Interviewer: The target is an aminoglycoside phosphotransferase domain-containing protein from a Dehalococcoidia bacterium: MGINEHPRTKRLANLMGRYPVSWLRIDRGYIPAEWWVVRFDDGSSAFAKIGTTLDTSEWLRFKHRMYSQTTASWLPKLLGWDDDGDTPILALEDLSGAHWPPPWGRHHI

The starting antibody Fv, numbered sequentially along each chain, is: VH: QVQLVQSGSELKKPGASVKVSCKASGYTFIERSIHWVRQAPGQGLEWMGWIAAYSGYTTYADDFKGRFVFSLDTSVSTAYLQISSLKAEDTAVYYCARLDKDLKEFVYWGQGTLVTVSS VL: DIVMTQSPLSLPVTPGEPASISCKSSQSRLRYRNAPRHVAWYLQKPGQSPQLLIYWTTDRASGVPDRFSGSGSGTDFTLKISRVEAEDVGVYYCKQYFGTYAFGQGTKLEIK

Co-folded model of the target and the binder:
């Protein structure tokens, strides 16, 4: 395993079919969850939310259900979901290209 | 030293129900999901789904939506597989299994429980 | 869903000789360069529960002898045993994870 790579690089690459080449952490200070903007080897990007605790994993399952049931032009599109029962990954459309960091990070949905 | 210990073999008639137990030890039970895998006699492995020990959230493979129900008793660190309306084709060894945290592969397996459904 | 197809289904081998088991994934539309595949190999020895040999296509699990090696390209995956020993008898399964888990049909390795 590459020690210099993000530990979820292989998992996200498998999910997205493209290889992550950079990970930019979105630091929320007091929210115990991992939020990343990820760029891939094909130039595309995604916003990845990763469950790191039992509670944040259950929160992520709830959010995945909401994104899978809701389609609106102002919401990021659901790009992928990887839930092995332990540590889920939610991949969403990266809307930060014009506004980085994304203004919608902690307030919705 | 993670261990998964399953209940003993069962002989049942068609139409009955069976409940297989999987008692976990060597780790904090609510932190990891329990997966179930079926192996019919002389056949390969078939993933059935998982249950999150923290919340009881379940995922079932398509072929196992219906008569197959996962449940828990966290006070005794035990997962259960219940099969209702048993059919002869349910005859199989049923395994519980858990992913290794780092490898994300089934490193820990129960010893298997043979369920035989016969007239 | 993904289907994993193994060949051969039966593999008699003389002790000390190499063995090779093939597994093909129905996940055929690889539009990006060699993205990692969550493919594993398991051995089920007679009367035992399955045990992990290889994960992420190439990586050996702890305690697995280095005579076992895994490789893969696109949808084709291979387990090789450089020198088969008597303790290697059993059924070998490939497995892919992509939202769900898909096991191959198994390859029964026997000593001749």
């Amino acid at each position: 395993m590459g020690i210099n790579e993000h530990p979820r690089t292989k998992r996200l690459a498998n999910l997205m079919g493209r290889y992550p080449v950079s990970w930019l952490r979105i630091d929320r200070g007091y929210i115990p969850a991992e939020w990343w903007v990820v760029r891939f080897d094909d130039g595309s990007s995604a916003f990845a939310k990763i469950g790191t605790t039992l509670d944040t994993s259950e929160w992520l399952r709830f959010k995945h259900r909401m994104y899978s049931q809701t389609t609106a032009s102002w919401l990021p599109k659901l790009l992928g979901w990887d839930d092995d029962g332990d540590t889920p990954i939610l991949a969403l459309e990266d809307l930060s290209g014009a506004h980085w960091p994304p203004p919608w990070g902690r307030h919705h949905i | 030293q993670v261990q998964l210990v399953q209940s003993g073999s069962e002989l049942k008639k068609p139409g009955a129900s069976v409940k297989v137990s999987c008692k976990a030890s060597g780790y904090t039970f609510i932190e990891r999901s329990i997966h179930w895998v079926r192996q019919a006699p002389g056949q390969g492995l078939e993933w059935m789904g998982w249950i999150a020990a923290y919340s009881g959230y379940t995922t079932y493979a398509d072929d196992f939506k219906g008569r197959f129900v996962f449940s828990l008793d966290t006070s005794v660190s035990t997962a259960y597989l219940q099969i209702s309306s048993l059919k002869a084709e349910d005859t199989a060894v049923y395994y519980c299994a858990r992913l290794d945290k780092d490898l994300k592969e089934f490193v820990y397996w129960g010893q298997g429980t043979l369920v035989t459904v016969s007239s | 869903d993904i289907v994993m197809t193994q060949s051969p289904l039966s593999l008699p081998v003389t002790p000390g000789e190499p063995a090779s088991i093939s597994c093909k994934s129905s996940q055929s539309r690889l539009r990006y360069r060699n993205a990692p595949r969550h493919v594993a190999w398991y051995l089920q020895k007679p009367g035992q529960s399955p045990q992990l040999l290889i994960y992420w296509t190439t990586d050996r699990a702890s305690g697995v002898p280095d005579r076992f090696s895994g490789s893969g390209s696109g949808t084709d995956f291979t387990l090789k045993i450089s020198r088969v020993e008597a303790e290697d008898v059993g059924v070998y399964y490939c497995k892919q994870y992509f939202g769900t888990y898909a096991f191959g049909q198994g390859t029964k390795l026997e000593i001749k």

Designer: All structures and effects on binding here are computed predictions, not measurements.

Interviewer: Do heavy-chain A52S and light-chain F98Q favour binding or disfavour it?

Designer: They are predicted to favour it, and both carry forward. Light-chain Phe98 rests against target Asn14 and Leu15, whereas glutamine hydrogen-bonds to the Asn14 backbone. Heavy-chain residue 52 only grazes target Glu58 either way. The new bond may explain the gain, though neither mutation is isolated.

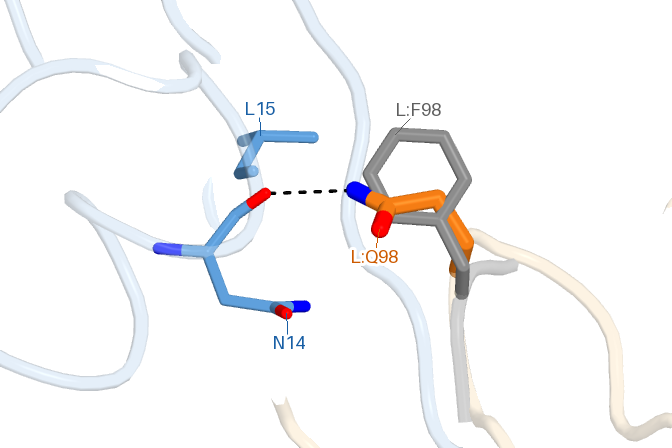
Light-chain F98Q beside target Asn14 and Leu15, with the old side chain gray, the new orange and target residues blue. Each close-up shows one of several predicted models, with close polar atoms joined by dashes; the description keeps to bonds found in a majority of the models.

Interviewer: How do heavy-chain R32I and light-chain P36V affect binding strength?

Designer: Predicted strength falls sharply. Heavy-chain Arg32 brushes target Asp86, and light-chain Pro36 lies against target Lys10 and Tyr19. The variant cannot be placed reliably, so blaming lost charge or loop rigidity is conjecture.

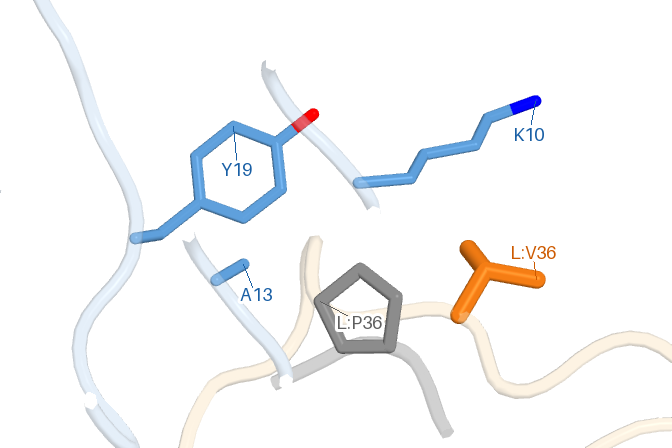
Light-chain P36V beside target Lys10, Ala13 and Tyr19.

Interviewer: Is light-chain A35V with Q98H affinity-enhancing, affinity-reducing or neutral?

Designer: Affinity-reducing, as modelled. Valine reaches target Gly17 and Arg18 where alanine has no stable contact, and histidine bonds to the target backbone at Leu15 as well as Asn14. However, light-chain Trp56 leaves target Asn14, and light-chain Asp59 loses its salt bridge to target Lys10, perhaps outweighing those gains.

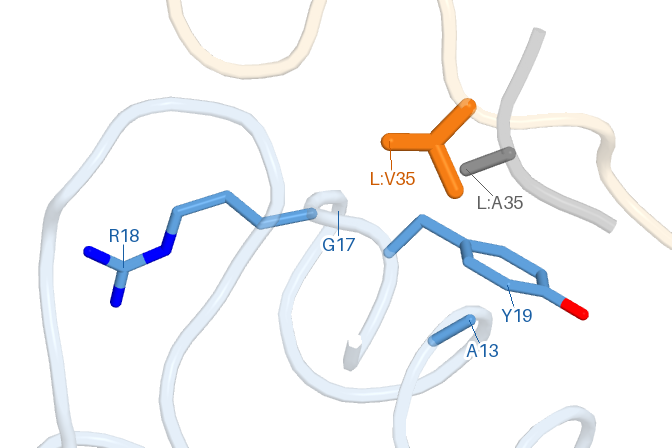
Light-chain A35V beside target Gly17 and Arg18.

Interviewer: Does heavy-chain L99A with light-chain Y97F make a stronger binder than the best design so far?

Designer: No, it is predicted to be weaker. Alanine gives up leucine's packing against target Asp84. Phenylalanine lacks tyrosine's hydroxyl and loses hydrogen bonds to target Asp82 and the Asp83 backbone. Heavy-chain Lys104 also loses its salt bridge to target Asp84, and new bonds elsewhere apparently cannot compensate.

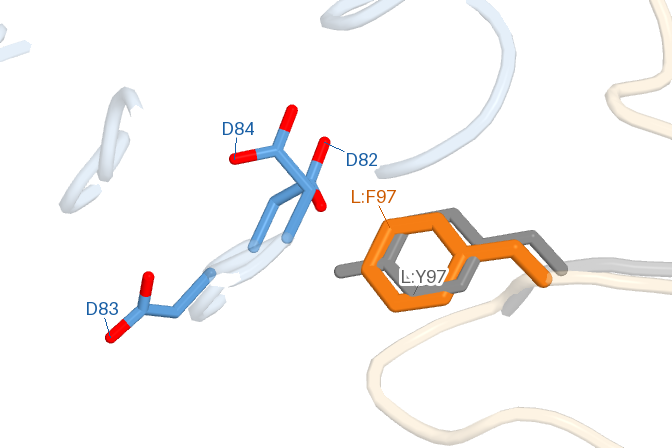
Light-chain Y97F beside target Asp82, Asp83 and Asp84.

Interviewer: How do heavy-chain K104H and light-chain Q98N alter recognition?

Designer: Modelled recognition worsens greatly. Histidine hydrogen-bonds to target Asp84 and leans on Arg11, replacing lysine's salt bridge to Asp84 and bond to Thr87. Asparagine, shorter than glutamine, seems unable to reach the target's Asn14 backbone. This step cannot separate the two effects.

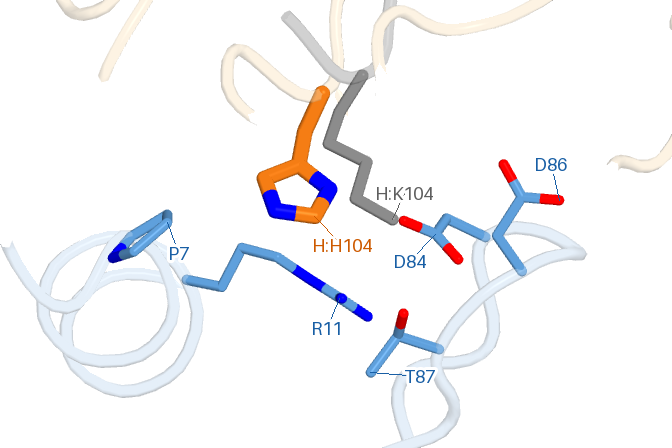
Heavy-chain K104H beside target Arg11, Asp84 and Thr87.

Interviewer: Should heavy-chain S33D and light-chain R37Q go into affinity maturation?

Designer: No, together they are expected to undermine binding severely. Heavy-chain Ser33 hydrogen-bonds with target Gly85 and Asp86, while light-chain Arg37 only skims target Asn14 and Gly17. No dependable binding arrangement emerges, but this acidic target loop plausibly repels another aspartate.

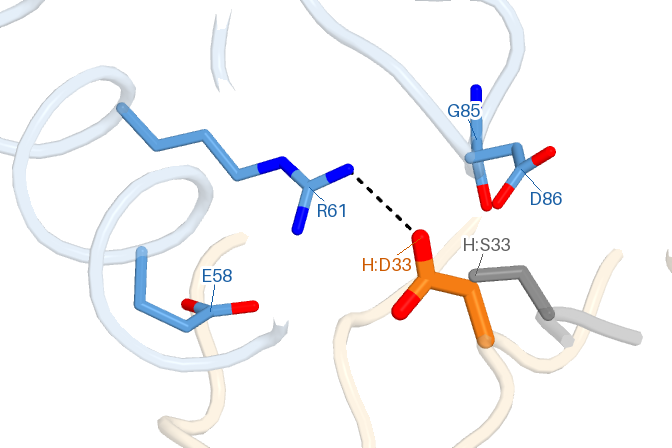
Heavy-chain S33D beside target Gly85 and Asp86.

Interviewer: Do heavy-chain H35K and Y54I help binding or hinder it?

Designer: They greatly hinder predicted binding. Heavy-chain His35 bonds to the target's Asp84 backbone, and heavy-chain Tyr54 covers target Leu54, Asp55 and Glu58, hydrogen-bonding to Asp55. Isoleucine has no hydroxyl and lysine has a different reach, though the variant's contacts remain uncertain.

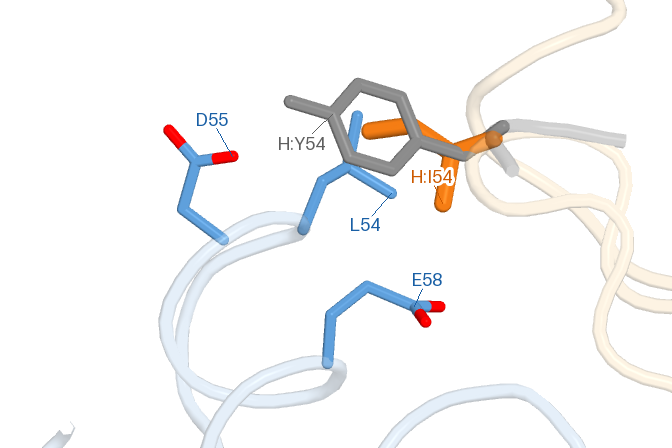
Heavy-chain Y54I, overlaid on the earlier pose, beside target Leu54, Asp55 and Glu58.

Interviewer: What is the impact of heavy-chain R32Y and H35R?

Designer: Computed binding strength drops steeply, leaving no trustworthy placement. Heavy-chain Arg32 has little contact to lose, while heavy-chain His35 holds the target's Asp84 backbone. Long, positive replacements for that histidine may fit poorly, although each comes with another mutation.

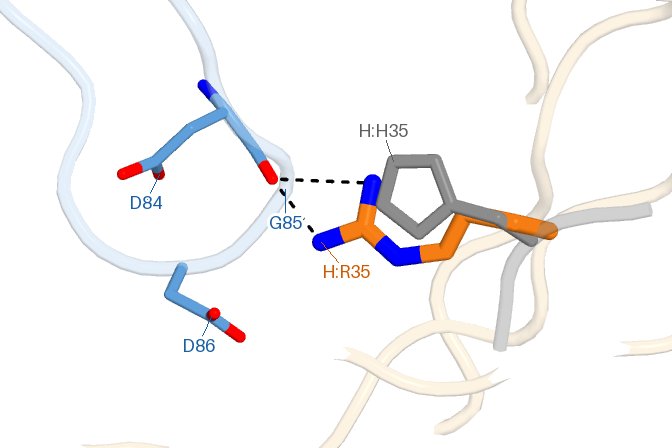
Heavy-chain H35R beside target Asp84, Gly85 and Asp86.

Interviewer: How would you classify heavy-chain S33A with light-chain R37Q?

Designer: Affinity-enhancing in the prediction, and both are kept. Alanine loses serine's bond to target Gly85 but still nestles against it, retaining its own backbone bond to target Asp86. Glutamine, like arginine, hardly meets the target. Since light-chain R37Q also accompanies heavy-chain S33D, alanine clearly fares better than aspartate, but the contacts don't explain the gain over the previous best design.

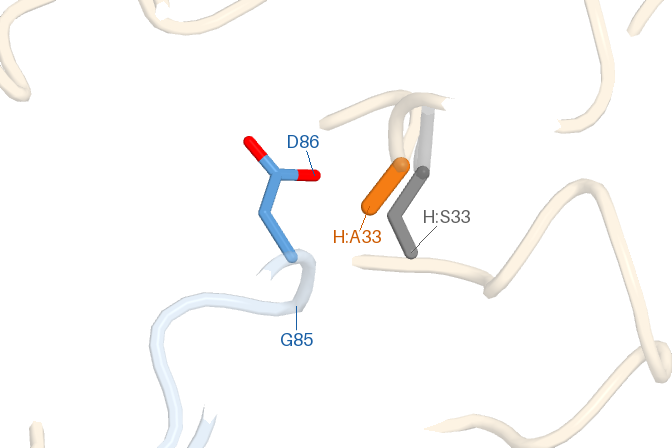
Heavy-chain S33A beside target Gly85 and Asp86.

Interviewer: Is the heavy-chain E31Y and A33V variant stronger than this new best design?

Designer: No, it is modelled as weaker. Tyrosine settles against target Leu54, which glutamate scarcely reaches. Valine keeps alanine's contacts, but heavy-chain His35 loses its bond to target Asp84, suggesting that the branched side chain crowds the loop.

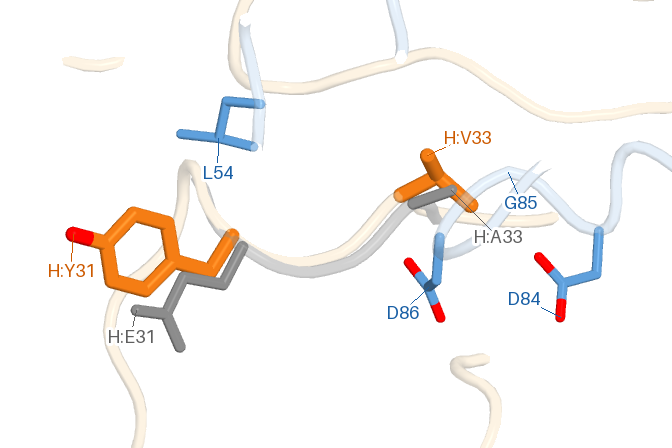
Heavy-chain A33V and E31Y beside target Leu54, Gly85 and Asp86.

Interviewer: What happens to recognition with heavy-chain E31I and W50R?

Designer: It is predicted to worsen. Isoleucine adds packing against target Leu54. Tryptophan spans target Asp83, Asp84 and Gly85, whereas arginine trades the Asp83 packing for a backbone bond, and heavy-chain Tyr57 leaves target Arg61. A broad ring may suit this loop better than a positive charge.

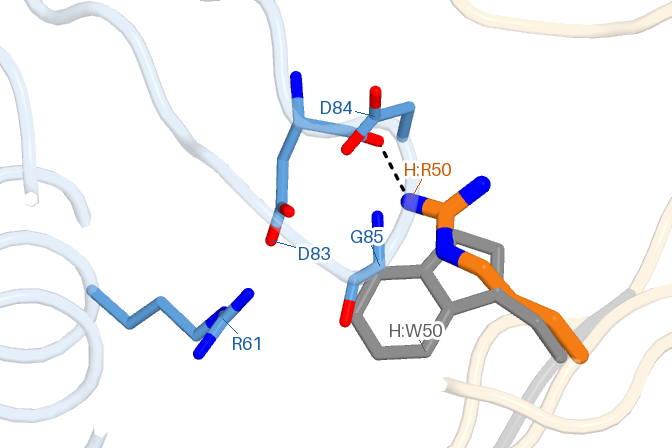
Heavy-chain W50R beside target Arg61, Asp83, Asp84 and Gly85.

Interviewer: Do heavy-chain Y57V and light-chain A35G belong in affinity maturation?

Designer: No, they are expected to weaken binding. Valine loses tyrosine's contact with target Arg61, and glycine loses alanine's with target Gly17. Light-chain His38 also loses its backbone bond to target Asn14. The smaller residues probably leave gaps.

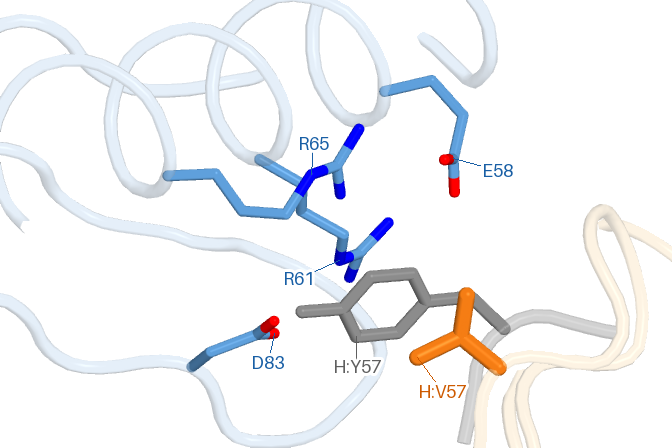
Heavy-chain Y57V beside target Glu58, Arg61 and Arg65.

Interviewer: Is binding favoured or disfavoured by heavy-chain A33D with light-chain Y101F?

Designer: Strongly disfavoured in the prediction, with no reliable complex. Light-chain Tyr101 only grazes target Asp84, while heavy-chain Ala33 sits against target Gly85, between two aspartates. Charge repulsion is again a likely cause.

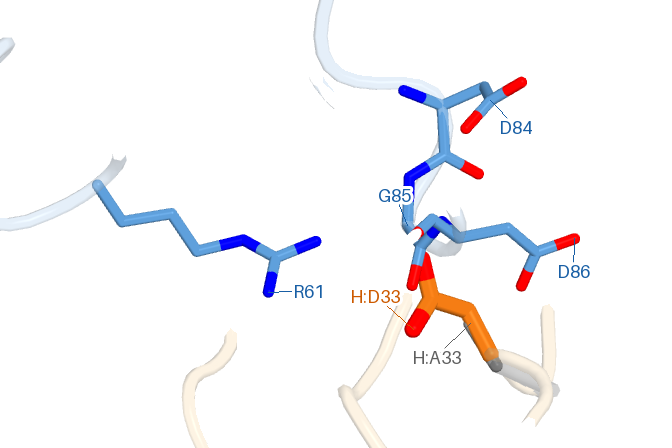
Heavy-chain A33D, overlaid on the earlier pose, beside target Asp84, Gly85 and Asp86.

Interviewer: What do heavy-chain W50E and S52K do to binding strength?

Designer: Modelled strength decreases greatly. Glutamate retains almost none of tryptophan's packing, while lysine, replacing a largely idle serine, reaches target Leu54 and Gly85. The antibody shifts, and heavy-chain Ala33 and His35 lose their bonds to the acidic loop. Repulsion and crowding could both contribute.

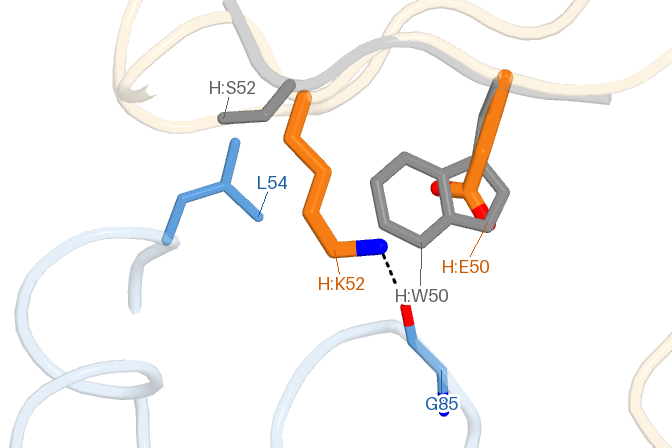
Heavy-chain W50E and S52K beside target Leu54 and Gly85, with the old binder overlaid on the new pose.

Interviewer: Does heavy-chain R32P with light-chain H38R enhance affinity, reduce it or neither?

Designer: It greatly reduces predicted affinity. Proline makes fuller contact with target Asp86. Light-chain Arg38 gains a salt bridge to target Asp82, but gives up histidine's hold on target Asn14 and approaches the target's positive Arg11, which may cost more than the bridge provides.

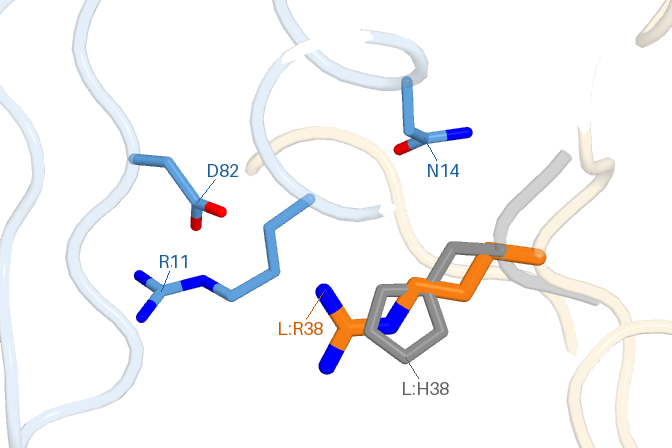
Light-chain H38R beside target Arg11, Asn14 and Asp82.

Interviewer: Is heavy-chain K104G with light-chain A35V stronger than the best design so far?

Designer: No, predicted binding is about equivalent, and neither is kept. Glycine loses lysine's bonds to target Asp84 and Thr87 but removes a positive charge near target Arg11. Valine keeps the target Gly17 contact and adds Arg18. These effects may cancel, and the salt bridge appears dispensable here.

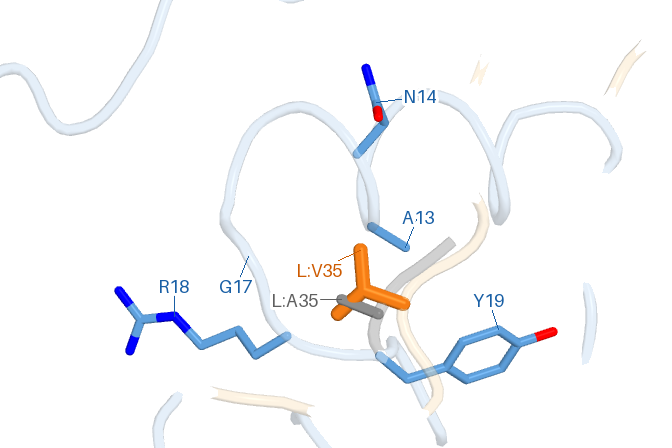
Light-chain A35V beside target Asn14, Gly17 and Arg18.

Interviewer: How do heavy-chain R32P and L99F change recognition?

Designer: Computed recognition becomes far worse. Proline loses arginine's faint contact with target Asp86, and phenylalanine meets that residue instead of leucine's partner, target Asp84. The antibody moves, breaking the loop bonds of heavy-chain Ala33 and His35. Either the larger ring or proline's constrained backbone could be responsible.

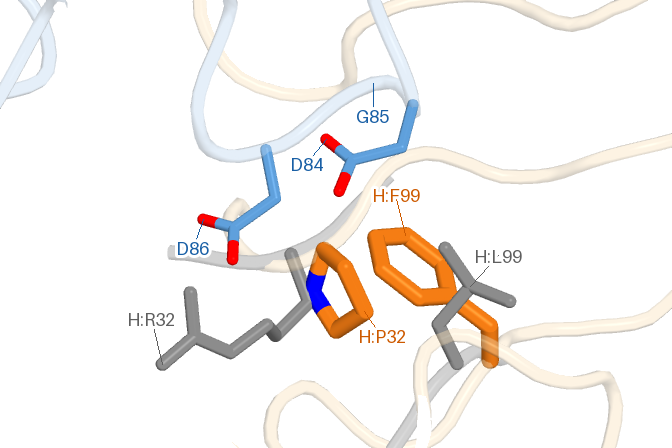
Heavy-chain L99F and R32P beside target Asp84, Gly85 and Asp86.

Interviewer: Which design comes out best overall?

Designer: The one with heavy-chain S33A and A52S and light-chain R37Q and F98Q. It is predicted to bind far better than the start, with moderate confidence in its interface: VH: QVQLVQSGSELKKPGASVKVSCKASGYTFIERAIHWVRQAPGQGLEWMGWISAYSGYTTYADDFKGRFVFSLDTSVSTAYLQISSLKAEDTAVYYCARLDKDLKEFVYWGQGTLVTVSS VL: DIVMTQSPLSLPVTPGEPASISCKSSQSRLRYRNAPQHVAWYLQKPGQSPQLLIYWTTDRASGVPDRFSGSGSGTDFTLKISRVEAEDVGVYYCKQYQGTYAFGQGTKLEIK

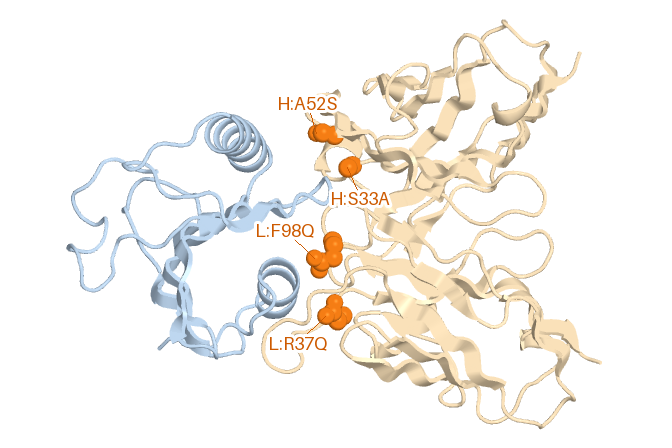
The final complex, with the target pale blue, the binder pale orange and mutated side chains as orange spheres.

Interviewer: What does this target want from a binder?

Designer: The predictions favour a close fit around the target's acidic Asp82 to Asp86 loop. That means small, uncharged Ala33, hydrogen-bonding His35, broad Trp50 and medium-sized Leu99 on the heavy chain, plus the hydroxyl of light-chain Tyr97. Alongside, aromatic heavy-chain Tyr54 and Tyr57 cover the target's helical stretch from Leu54 to Arg61.

At target Asn14, they favour light-chain Gln98 and His38 for hydrogen bonds and light-chain Trp56 for packing, with acidic light-chain Asp59 meeting target Lys10.

They argue against acidic residues at heavy-chain 33 or 50, long positive ones at heavy-chain 35 or light-chain 38, and extra contacts that displace existing ones. Because the mutations come in pairs, most of these single-position preferences remain inferences.